Side-chain substitutions in a minibinder against a bacterial SnoaL-like protein

The target is a bacterial SnoaL-like domain-containing protein, and the sequence used may represent a single domain of it. Its binding site combines a helix near the N-terminus with a largely hydrophobic β-sheet surface and the edge of one strand. The binder is a 92-residue minibinder. All structures are models, and every statement about binding rests on computation rather than experiment.

Target sequence: MVGVGIRVLRAARESALTSARNEILEVFANATGDRVVVRWMCSGSNNGMFGLPADGRPVKFSGIAIWRIENGRLAECWIERAALEAYRDLTSP

Starting binder sequence: HGEEEEEEEEERLIREGWKAIRELLIANGFEDVAKQIPEGEVTEPTVELPLEFLALPPEYMEIIREELGLNVVMYYDPEKKTVKVELIPLNQ

Predicted complex (target, then binder):
Amino acid sequence: MVGVGIRVLRAARESALTSARNEILEVFANATGDRVVVRWMCSGSNNGMFGLPADGRPVKFSGIAIWRIENGRLAECWIERAALEAYRDLTSP
Amino acid sequence: HGEEEEEEEEERLIREGWKAIRELLIANGFEDVAKQIPEGEVTEPTVELPLEFLALPPEYMEIIREELGLNVVMYYDPEKKTVKVELIPLNQ
Repeated sequence: MVGVGIRVLRAARESALTSARNEILEVFANATGDRVVVRWMCSGSNNGMFGLPADGRPVKFSGIAIWRIENGRLAECWIERAALEAYRDLTSP
Repeated sequence: HGEEEEEEEEERLIREGWKAIRELLIANGFEDVAKQIPEGEVTEPTVELPLEFLALPPEYMEIIREELGLNVVMYYDPEKKTVKVELIPLNQ
């Protein structure tokens, strides 16, 4: 078997954001428990986000994920990130 | 025989899956979560993790499915506020 897992790990390590740190800001579920919402803050160093030069500039953005639960399983996820703010920060003088 | 070989292959896939998940967690700044995955040769198919795991981009779970043949199934525990993550080898 080829070292497929190593390629996955290498790709994740060379992401567009290095030295990533994430802080969970809040987690909650709706009343029926079929949705879980996670809001977090991500920070790190720019390594080519949005196709921009990998200049190591600090970047910070929030994210919100909504997980749909079906039969106890986390079946589907929708994620929104504050990408425009991050892009503006990285393109500022 | 065939059952023993399937069990050994299944255990190998599960070990590789946890290694991949641990490294993805570290790469995304969740080292404290990664430390809750037992170190060494983990063949347990299910590990309970804090909810911070849910901030991991879900496309990594699809990569694990495609590259290692493992389905990553997650169950929310609302009382403990944890997620149970189960690795299920895909049948071929």

In the starting model, binder helices 1 and 4 meet the target helix, between them touching Val8, Leu9 and Ala12. Binder Leu51, Leu54, Ala55 and Pro58 lie on the sheet, whose exposed residues include Val27, Val38, Trp40 and Trp67. Binder strand 2 runs along the sheet's edge, where Met74 and Tyr76 form backbone hydrogen bonds with target Leu74 and Gly72, respectively. Substitutions always refer to the binder, and each candidate is built from and compared with the current lead, initially the starting design.

The first candidate, M74F in strand 2, is predicted to bind more weakly. Like methionine, the phenylalanine touches target Trp67 and Leu74 and keeps the backbone pairing, but nearby binder Leu54 loses its contact with target Leu74. A rigid ring may fit this shared space less well than a flexible chain.

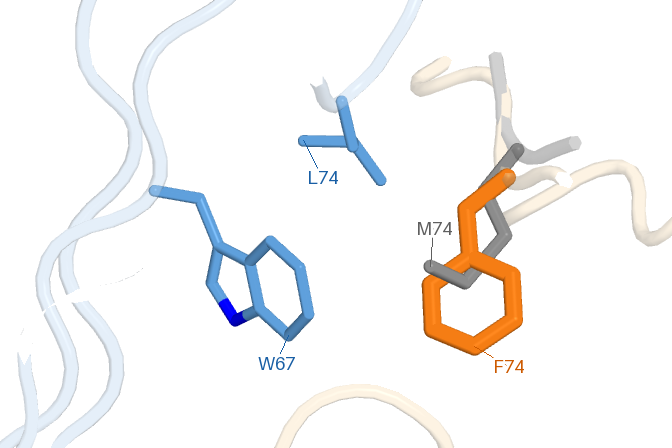
M74F beside target Trp67 and Leu74, with the old side chain in gray, the new one in orange and target residues in blue. In every panel, a dashed line is a polar contact in that particular model; the text counts only contacts that most of the models share.

L24K/E67A, in helices 1 and 4, is expected to leave affinity about the same. Binder Leu24 had rested on target Val8 and Ala12, and binder Glu67 on Val8; neither replacement keeps a steady contact. The pose shifts, and binder Ala27 and Ile63 also leave the target helix. These losses do not explain the neutral result, and the lead is unchanged.

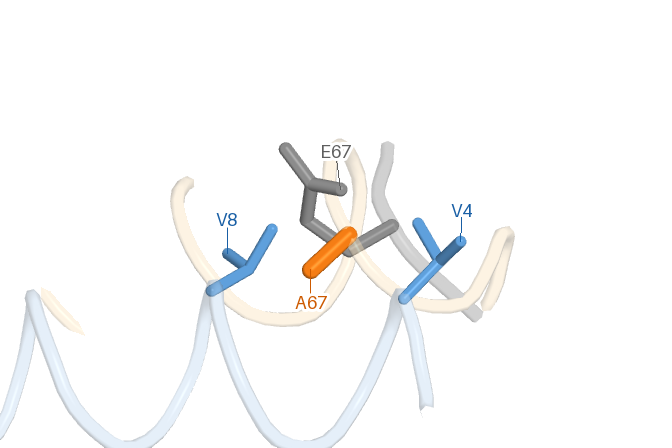
E67A with target Val4 and Val8.

With A55M/M74K, predicted binding again changes little, and the pair is not adopted. In helix 3, binder Met55 extends alanine's contact with target Trp40 to Asn22 and Val38. Binder Lys74 keeps methionine's contacts, presumably through its hydrocarbon stem. The added packing may be offset elsewhere: binder Asn28 loses its backbone hydrogen bond to target Asn22, and binder Leu54 loses both target Val38 and its backbone hydrogen bond to target Trp67.

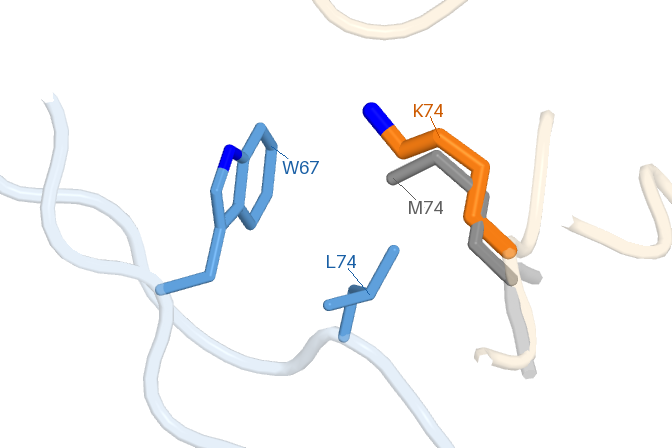
M74K with target Trp67 and Leu74.

E23I, in helix 1, is expected to enhance affinity and becomes the current lead. The glutamate lay against target Leu9, whereas the isoleucine packs against Val4 in the target's N-terminal loop. Binder Ala20 also reaches Val4, binder Glu16 hydrogen-bonds to the Val4 backbone, and binder Leu24 gains target Ala11. Replacing a charge with a branched hydrocarbon probably gives this loop a nonpolar surface on which to settle.

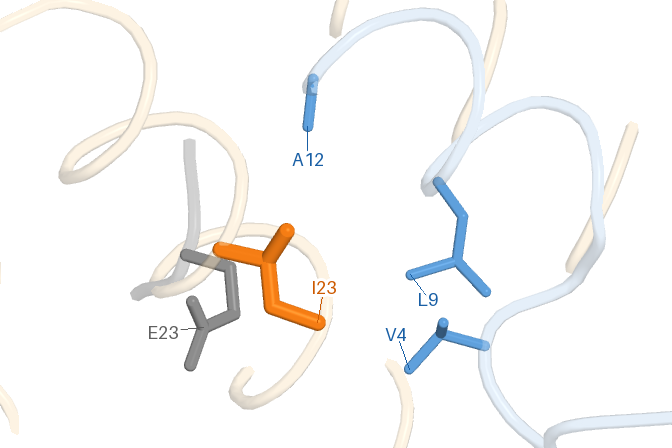
E23I with target Val4, Leu9 and Ala12.

M74A produces no appreciable change in predicted affinity and is set aside. The alanine gives up methionine's contact with target Trp67 but still touches and pairs with target Leu74. Binder Tyr76 loses that leucine, while the backbone of binder Gly29 gains a hydrogen bond to target Asn22. Position 74 appears to contribute mainly through its backbone.

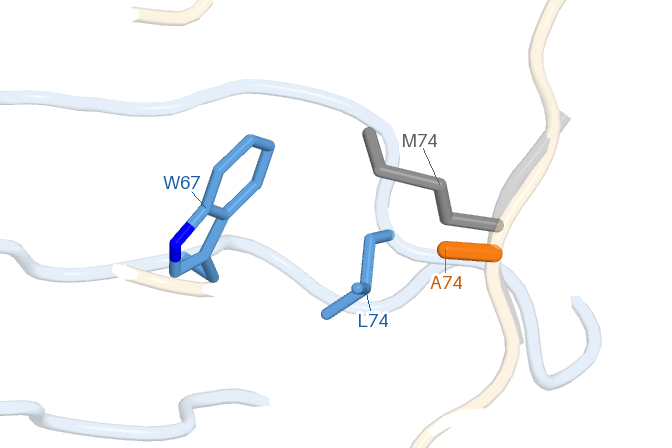
M74A with target Trp67 and Leu74.

The Y60D candidate, altered in helix 4, is predicted to bind about as tightly as the current lead, which is retained. The tyrosine touched target Ala11, but the short, charged aspartate has no stable partner. Binder Ala20 and Leu24 shed contacts with the target's N-terminal region, while binder Leu54 and Tyr76 pick up target Val36 and Ala29, respectively, which may compensate.

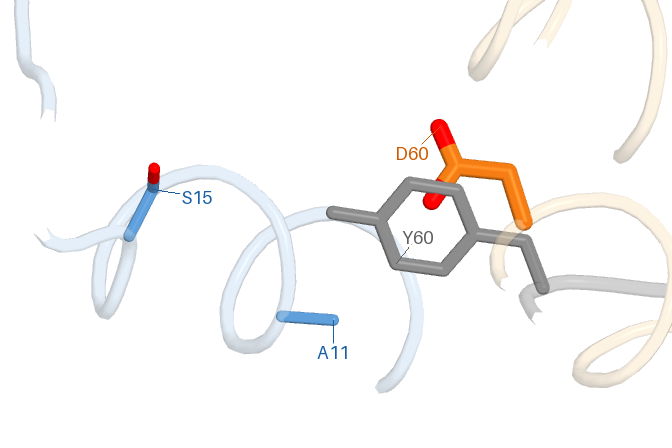
Y60D with target Ala11 and Ser15.

A55K is expected to reduce affinity. The lysine keeps alanine's contact with target Trp40 and adds a hydrogen bond to target Asn22. However, binder Leu54 loses target Val38 and its backbone bond to Trp67, and binder Glu16 releases the Val4 backbone. Methionine here accompanied the same Leu54 losses in a neutral pair, so length alone is an incomplete explanation; placing a charge beside the hydrophobic sheet may add to the cost.

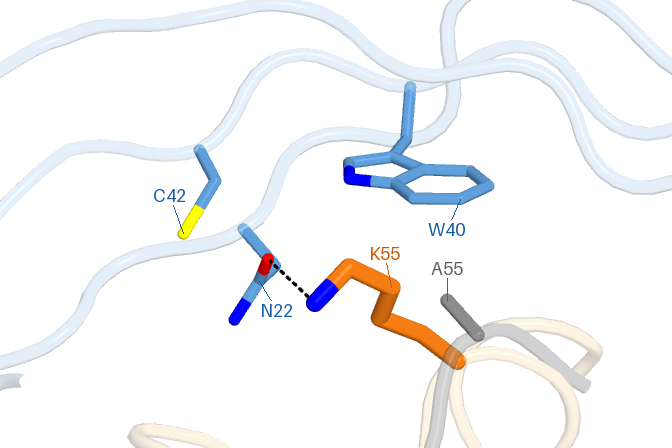
A55K with target Asn22, Trp40 and Cys42.

Weaker binding is also predicted for E67M/L68Y, in helix 4. In the current lead, binder Glu67 touches target Gly5 and Arg7 and hydrogen-bonds to the Ile6 backbone; methionine keeps the packing but not the bond. Binder Tyr68 trades leucine's contact with target Val4 for a hydrogen bond to the Gly5 backbone. Binder Glu16 and Ala20 lose their links to Val4 as well, suggesting a less well seated loop, although the two substitutions cannot be judged separately.

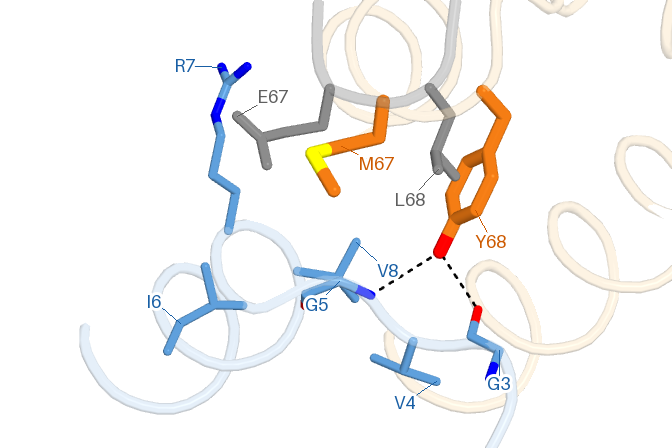
E67M/L68Y with the target segment from Gly3 to Val8.

V73Q/M74K, in strand 2, leaves expected affinity essentially level and is not carried forward. Binder Val73 packed against target Arg73, which the glutamine only grazes, and binder Pro58 loses target Cys77. Lysine again reproduces methionine's packing and backbone pairing. This strand edge seems to tolerate flexible polar side chains while the pairing persists.

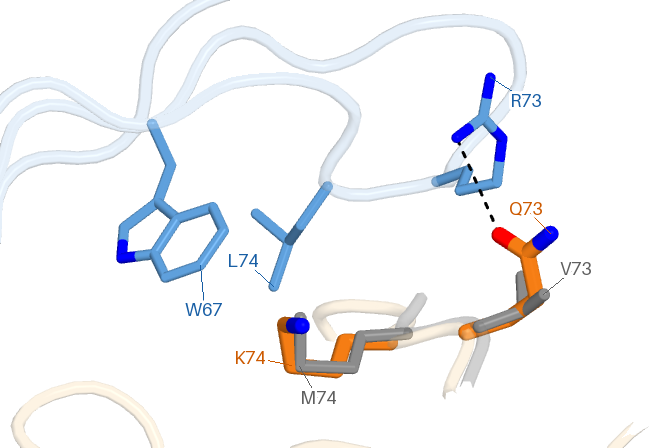
V73Q/M74K with target Trp67, Arg73 and Leu74.

On its own, E67R is predicted to weaken binding. The arginine retains none of glutamate's contacts with target Gly5, Ile6 and Arg7, and binder Glu16 and Ala20 disengage from target Gly3 and Val4. A carboxylate can accept a backbone hydrogen bond and complements Arg7, whereas a second arginine may repel it. The earlier tolerance of alanine came in a design where binder Glu67 touched only target Val8.

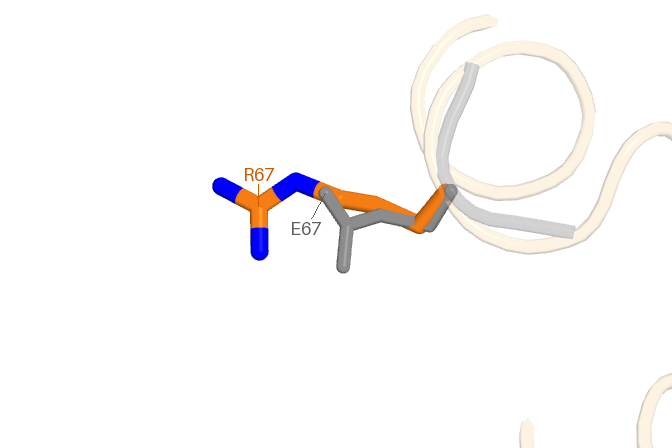
E67R, with the old binder superimposed on the new pose and no target residue near enough to be drawn.

For A20M/E66Q, in helices 1 and 4, the expectation is reduced affinity. Binder Ala20 touched target Val4 and Val8, but the larger methionine touches only Val8. Glutamine turns the salt bridge between binder Glu66 and target Arg7 into a hydrogen bond. Binder Glu16 also loses the N-terminal loop. Crowding of the loop, loss of the charge pair, or both could be responsible.

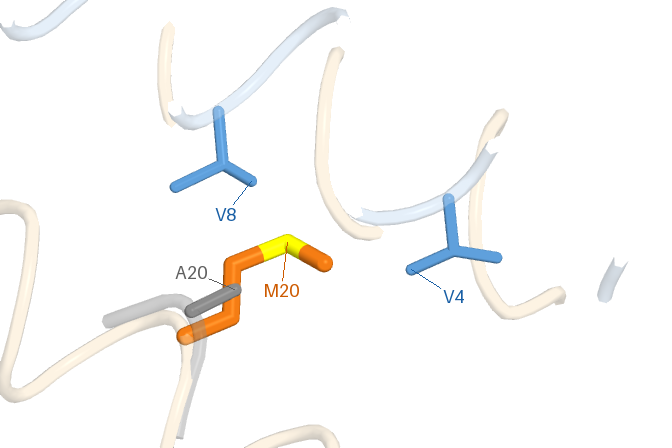
A20M with target Val4 and Val8.

E16S/G29N, in helix 1 and the following loop, is predicted to bind more weakly. The serine hydrogen-bonds to the backbone of target Gly3 in place of Val4. The asparagine turns glycine's glancing contacts into packing on target Ser19 and Ala20, with a bond to the latter's backbone. Meanwhile, binder Leu24 loses target Ala11 and binder Leu54 loses its backbone bond to target Trp67. The new peripheral bonds apparently do not repay these losses.

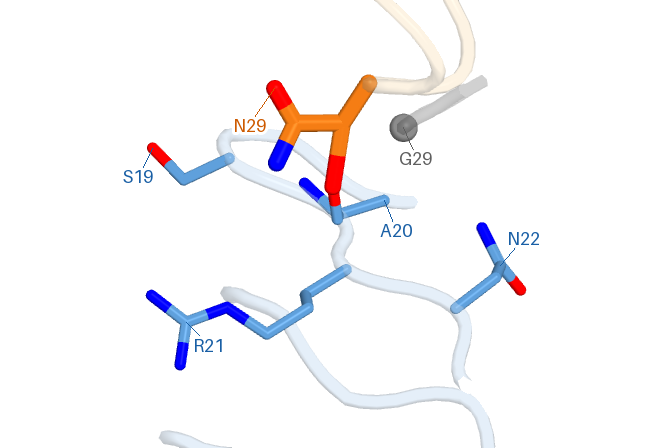
G29N with target Ser19, Ala20, Arg21 and Asn22.

F53Y/M74A is predicted to bind more tightly, and both substitutions enter the current lead. Binder residue 53, in helix 3, has no steady target contact as either phenylalanine or tyrosine. Binder Ala74 again keeps the strand pairing without touching target Trp67, and the Gly29 backbone again bonds to target Asn22. Because M74A alone was neutral on the same lead, the gain seems to require Tyr53, alone or in combination, but the contacts do not reveal why.

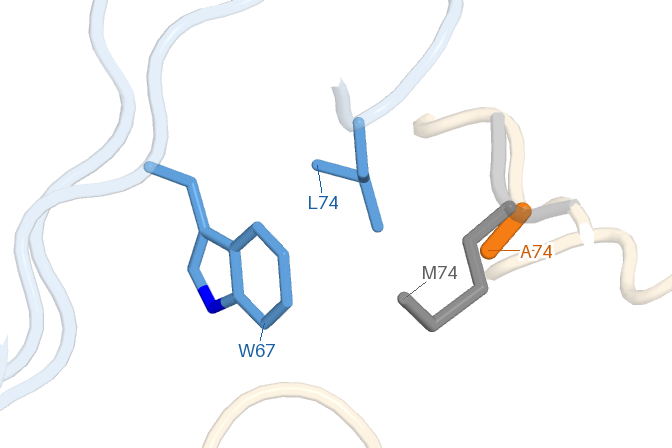
M74A with target Trp67 and Leu74.

E66D/A74F is expected to reduce affinity greatly. The shorter aspartate preserves the salt bridge to target Arg7, and the phenylalanine adds a contact with target Trp67 while keeping the backbone pairing. Yet binder Asn28 and Gly29 lose their hydrogen bonds to target Ser15 and Asn22, and binder Leu24 loses target Ala11. The earlier result for M74F makes the ring a plausible cause, although the aspartate may contribute.

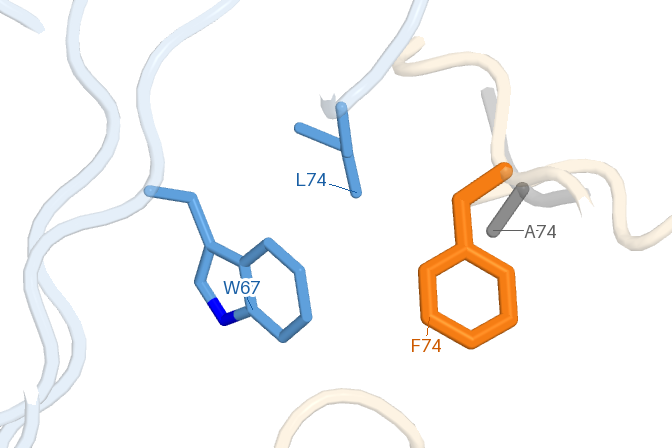
A74F with target Trp67 and Leu74.

The I23L/E67M candidate has a lower predicted affinity than the current lead. The leucine touches target Gly5 instead of Val4. The methionine touches target Val4 and Arg7 but lacks glutamate's bond to the Ile6 backbone and its contacts with Gly5 and Val8. Binder Glu16, Ala20 and Leu24 each give up some packing. The N-terminal segment may be sensitive to side-chain shape, to the missing carboxylate, or to both.

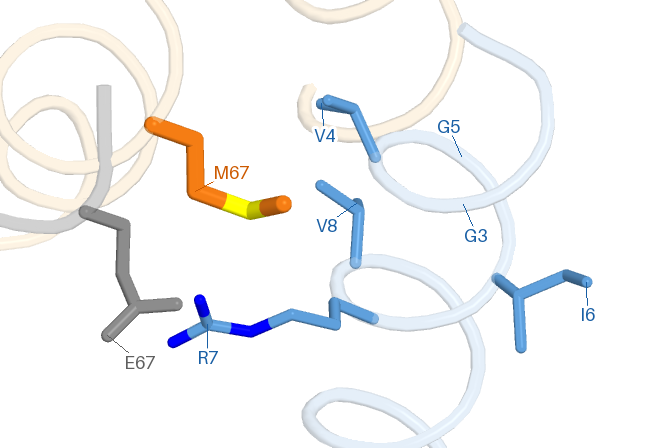
E67M with the target segment from Gly3 to Val8.

V42H, in a binder loop, is expected to have little effect on affinity and is not kept. Neither valine nor histidine maintains contact with the target, so the change in polarity has no obvious route to the interface.

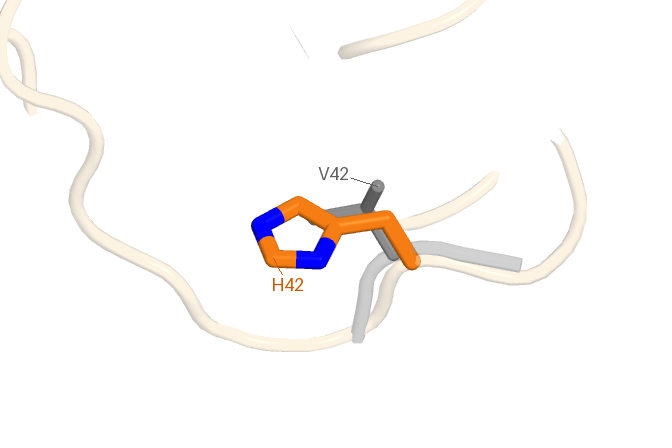
V42H, with no target residue close enough to be drawn.

Predicted binding is likewise about unchanged by E7L, early in helix 1, and the lead stands. Neither side chain engages the target steadily. Unlike at binder position 23, exchanging glutamate for a hydrocarbon here brings no new packing.

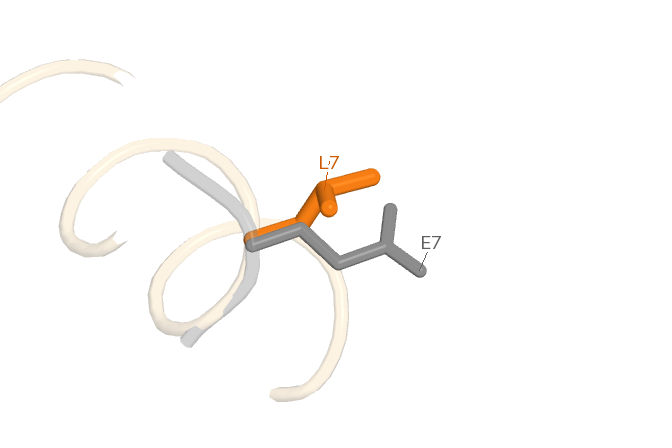
E7L, with no target residue within drawing range.

L54M/A55Q, in helix 3, is expected to reduce affinity. Binder Met54 still touches target Trp67 and Leu74 but loses leucine's contact with Val38 and the backbone bond to Trp67. The glutamine, like alanine, touches only target Trp40. Binder Asn28 and Gly29 also lose hydrogen bonds to the target. Both losses at position 54 accompanied the other enlargements of Ala55, so they cannot be assigned to the methionine alone.

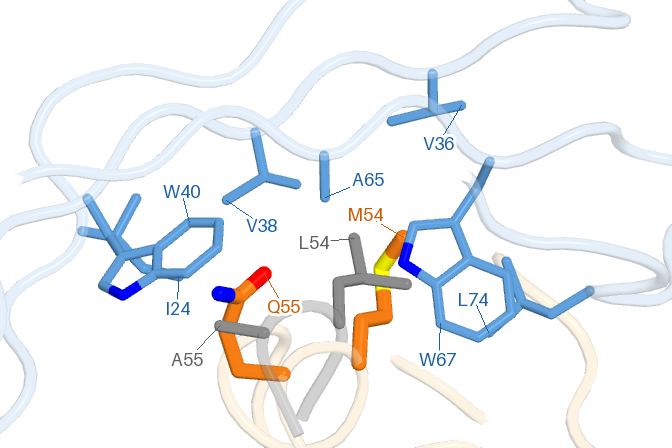
L54M/A55Q with target Ile24, Val36, Val38, Trp40, Ala65, Trp67 and Leu74.

L56F, in the loop between helices 3 and 4, is predicted to tighten binding and is adopted. The leucine only brushed target Trp67, and the phenylalanine has no steady target contact, but binder Pro58 regains a contact with target Ile79 that had lapsed with F53Y/M74A. The ring may act indirectly by positioning the loop and the start of helix 4, although the contacts do not establish this.

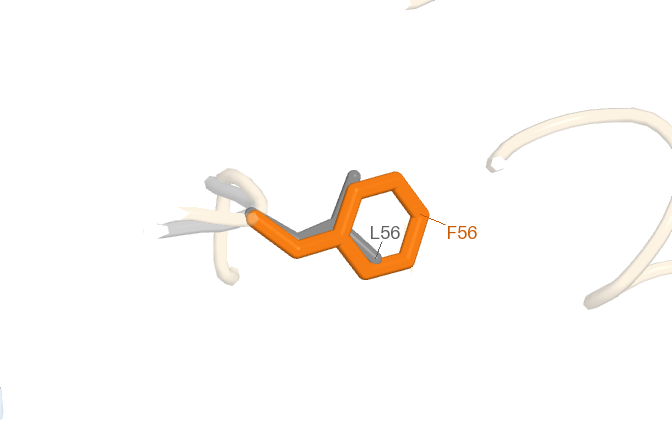
L56F, with no target residue near enough to be shown.

The best design overall carries E23I/F53Y/L56F/M74A. It is predicted to bind far more tightly than the starting design, and its interface is modelled with confidence.

Final binder sequence: HGEEEEEEEEERLIREGWKAIRILLIANGFEDVAKQIPEGEVTEPTVELPLEYLAFPPEYMEIIREELGLNVVAYYDPEKKTVKVELIPLNQ

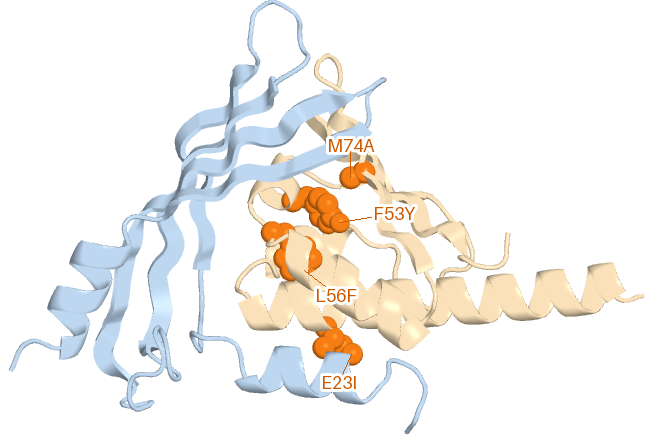
The whole final complex, with the target in pale blue, the binder in pale orange and side chains that differ from the start as orange spheres.

Taken together, the predictions favor a binder that holds the target's N-terminal segment, covers its sheet and pairs with its edge strand. Target Val4, Val8, Ala11 and Ala12 are best met by a nonpolar surface, supplied by binder Ala20, Ile23, Leu24, Ala27, Ile63 and Leu68, with the clearest evidence for isoleucine over glutamate at position 23. Beside that surface, the models favor acidic residues: binder Glu66 pairs with target Arg7, and binder Glu67 bonds to the Ile6 backbone. Once Ile23 is present, every candidate that replaces Glu67 is predicted to bind more weakly.

On the sheet, the predictions favor binder Leu54 against target Val36, Val38, Trp67 and Leu74, a small Ala55 against Trp40, and Pro58 against Trp67, Cys77 and Ile79. Binder Asn28 and Gly29 add hydrogen bonds to target Ser15 and Asn22. At the strand edge, binder residues 74 and 76 supply backbone pairing, with a small or flexible side chain at 74 and Tyr76 covering target Val36 and Ile69. Tyr53 and Phe56 accompany predicted gains without steady target contact. The models argue against phenylalanine at binder position 74, lysine at 55 and arginine at 67, and against new contacts gained at the expense of the Leu54 contacts or the hold on the target's N-terminal loop.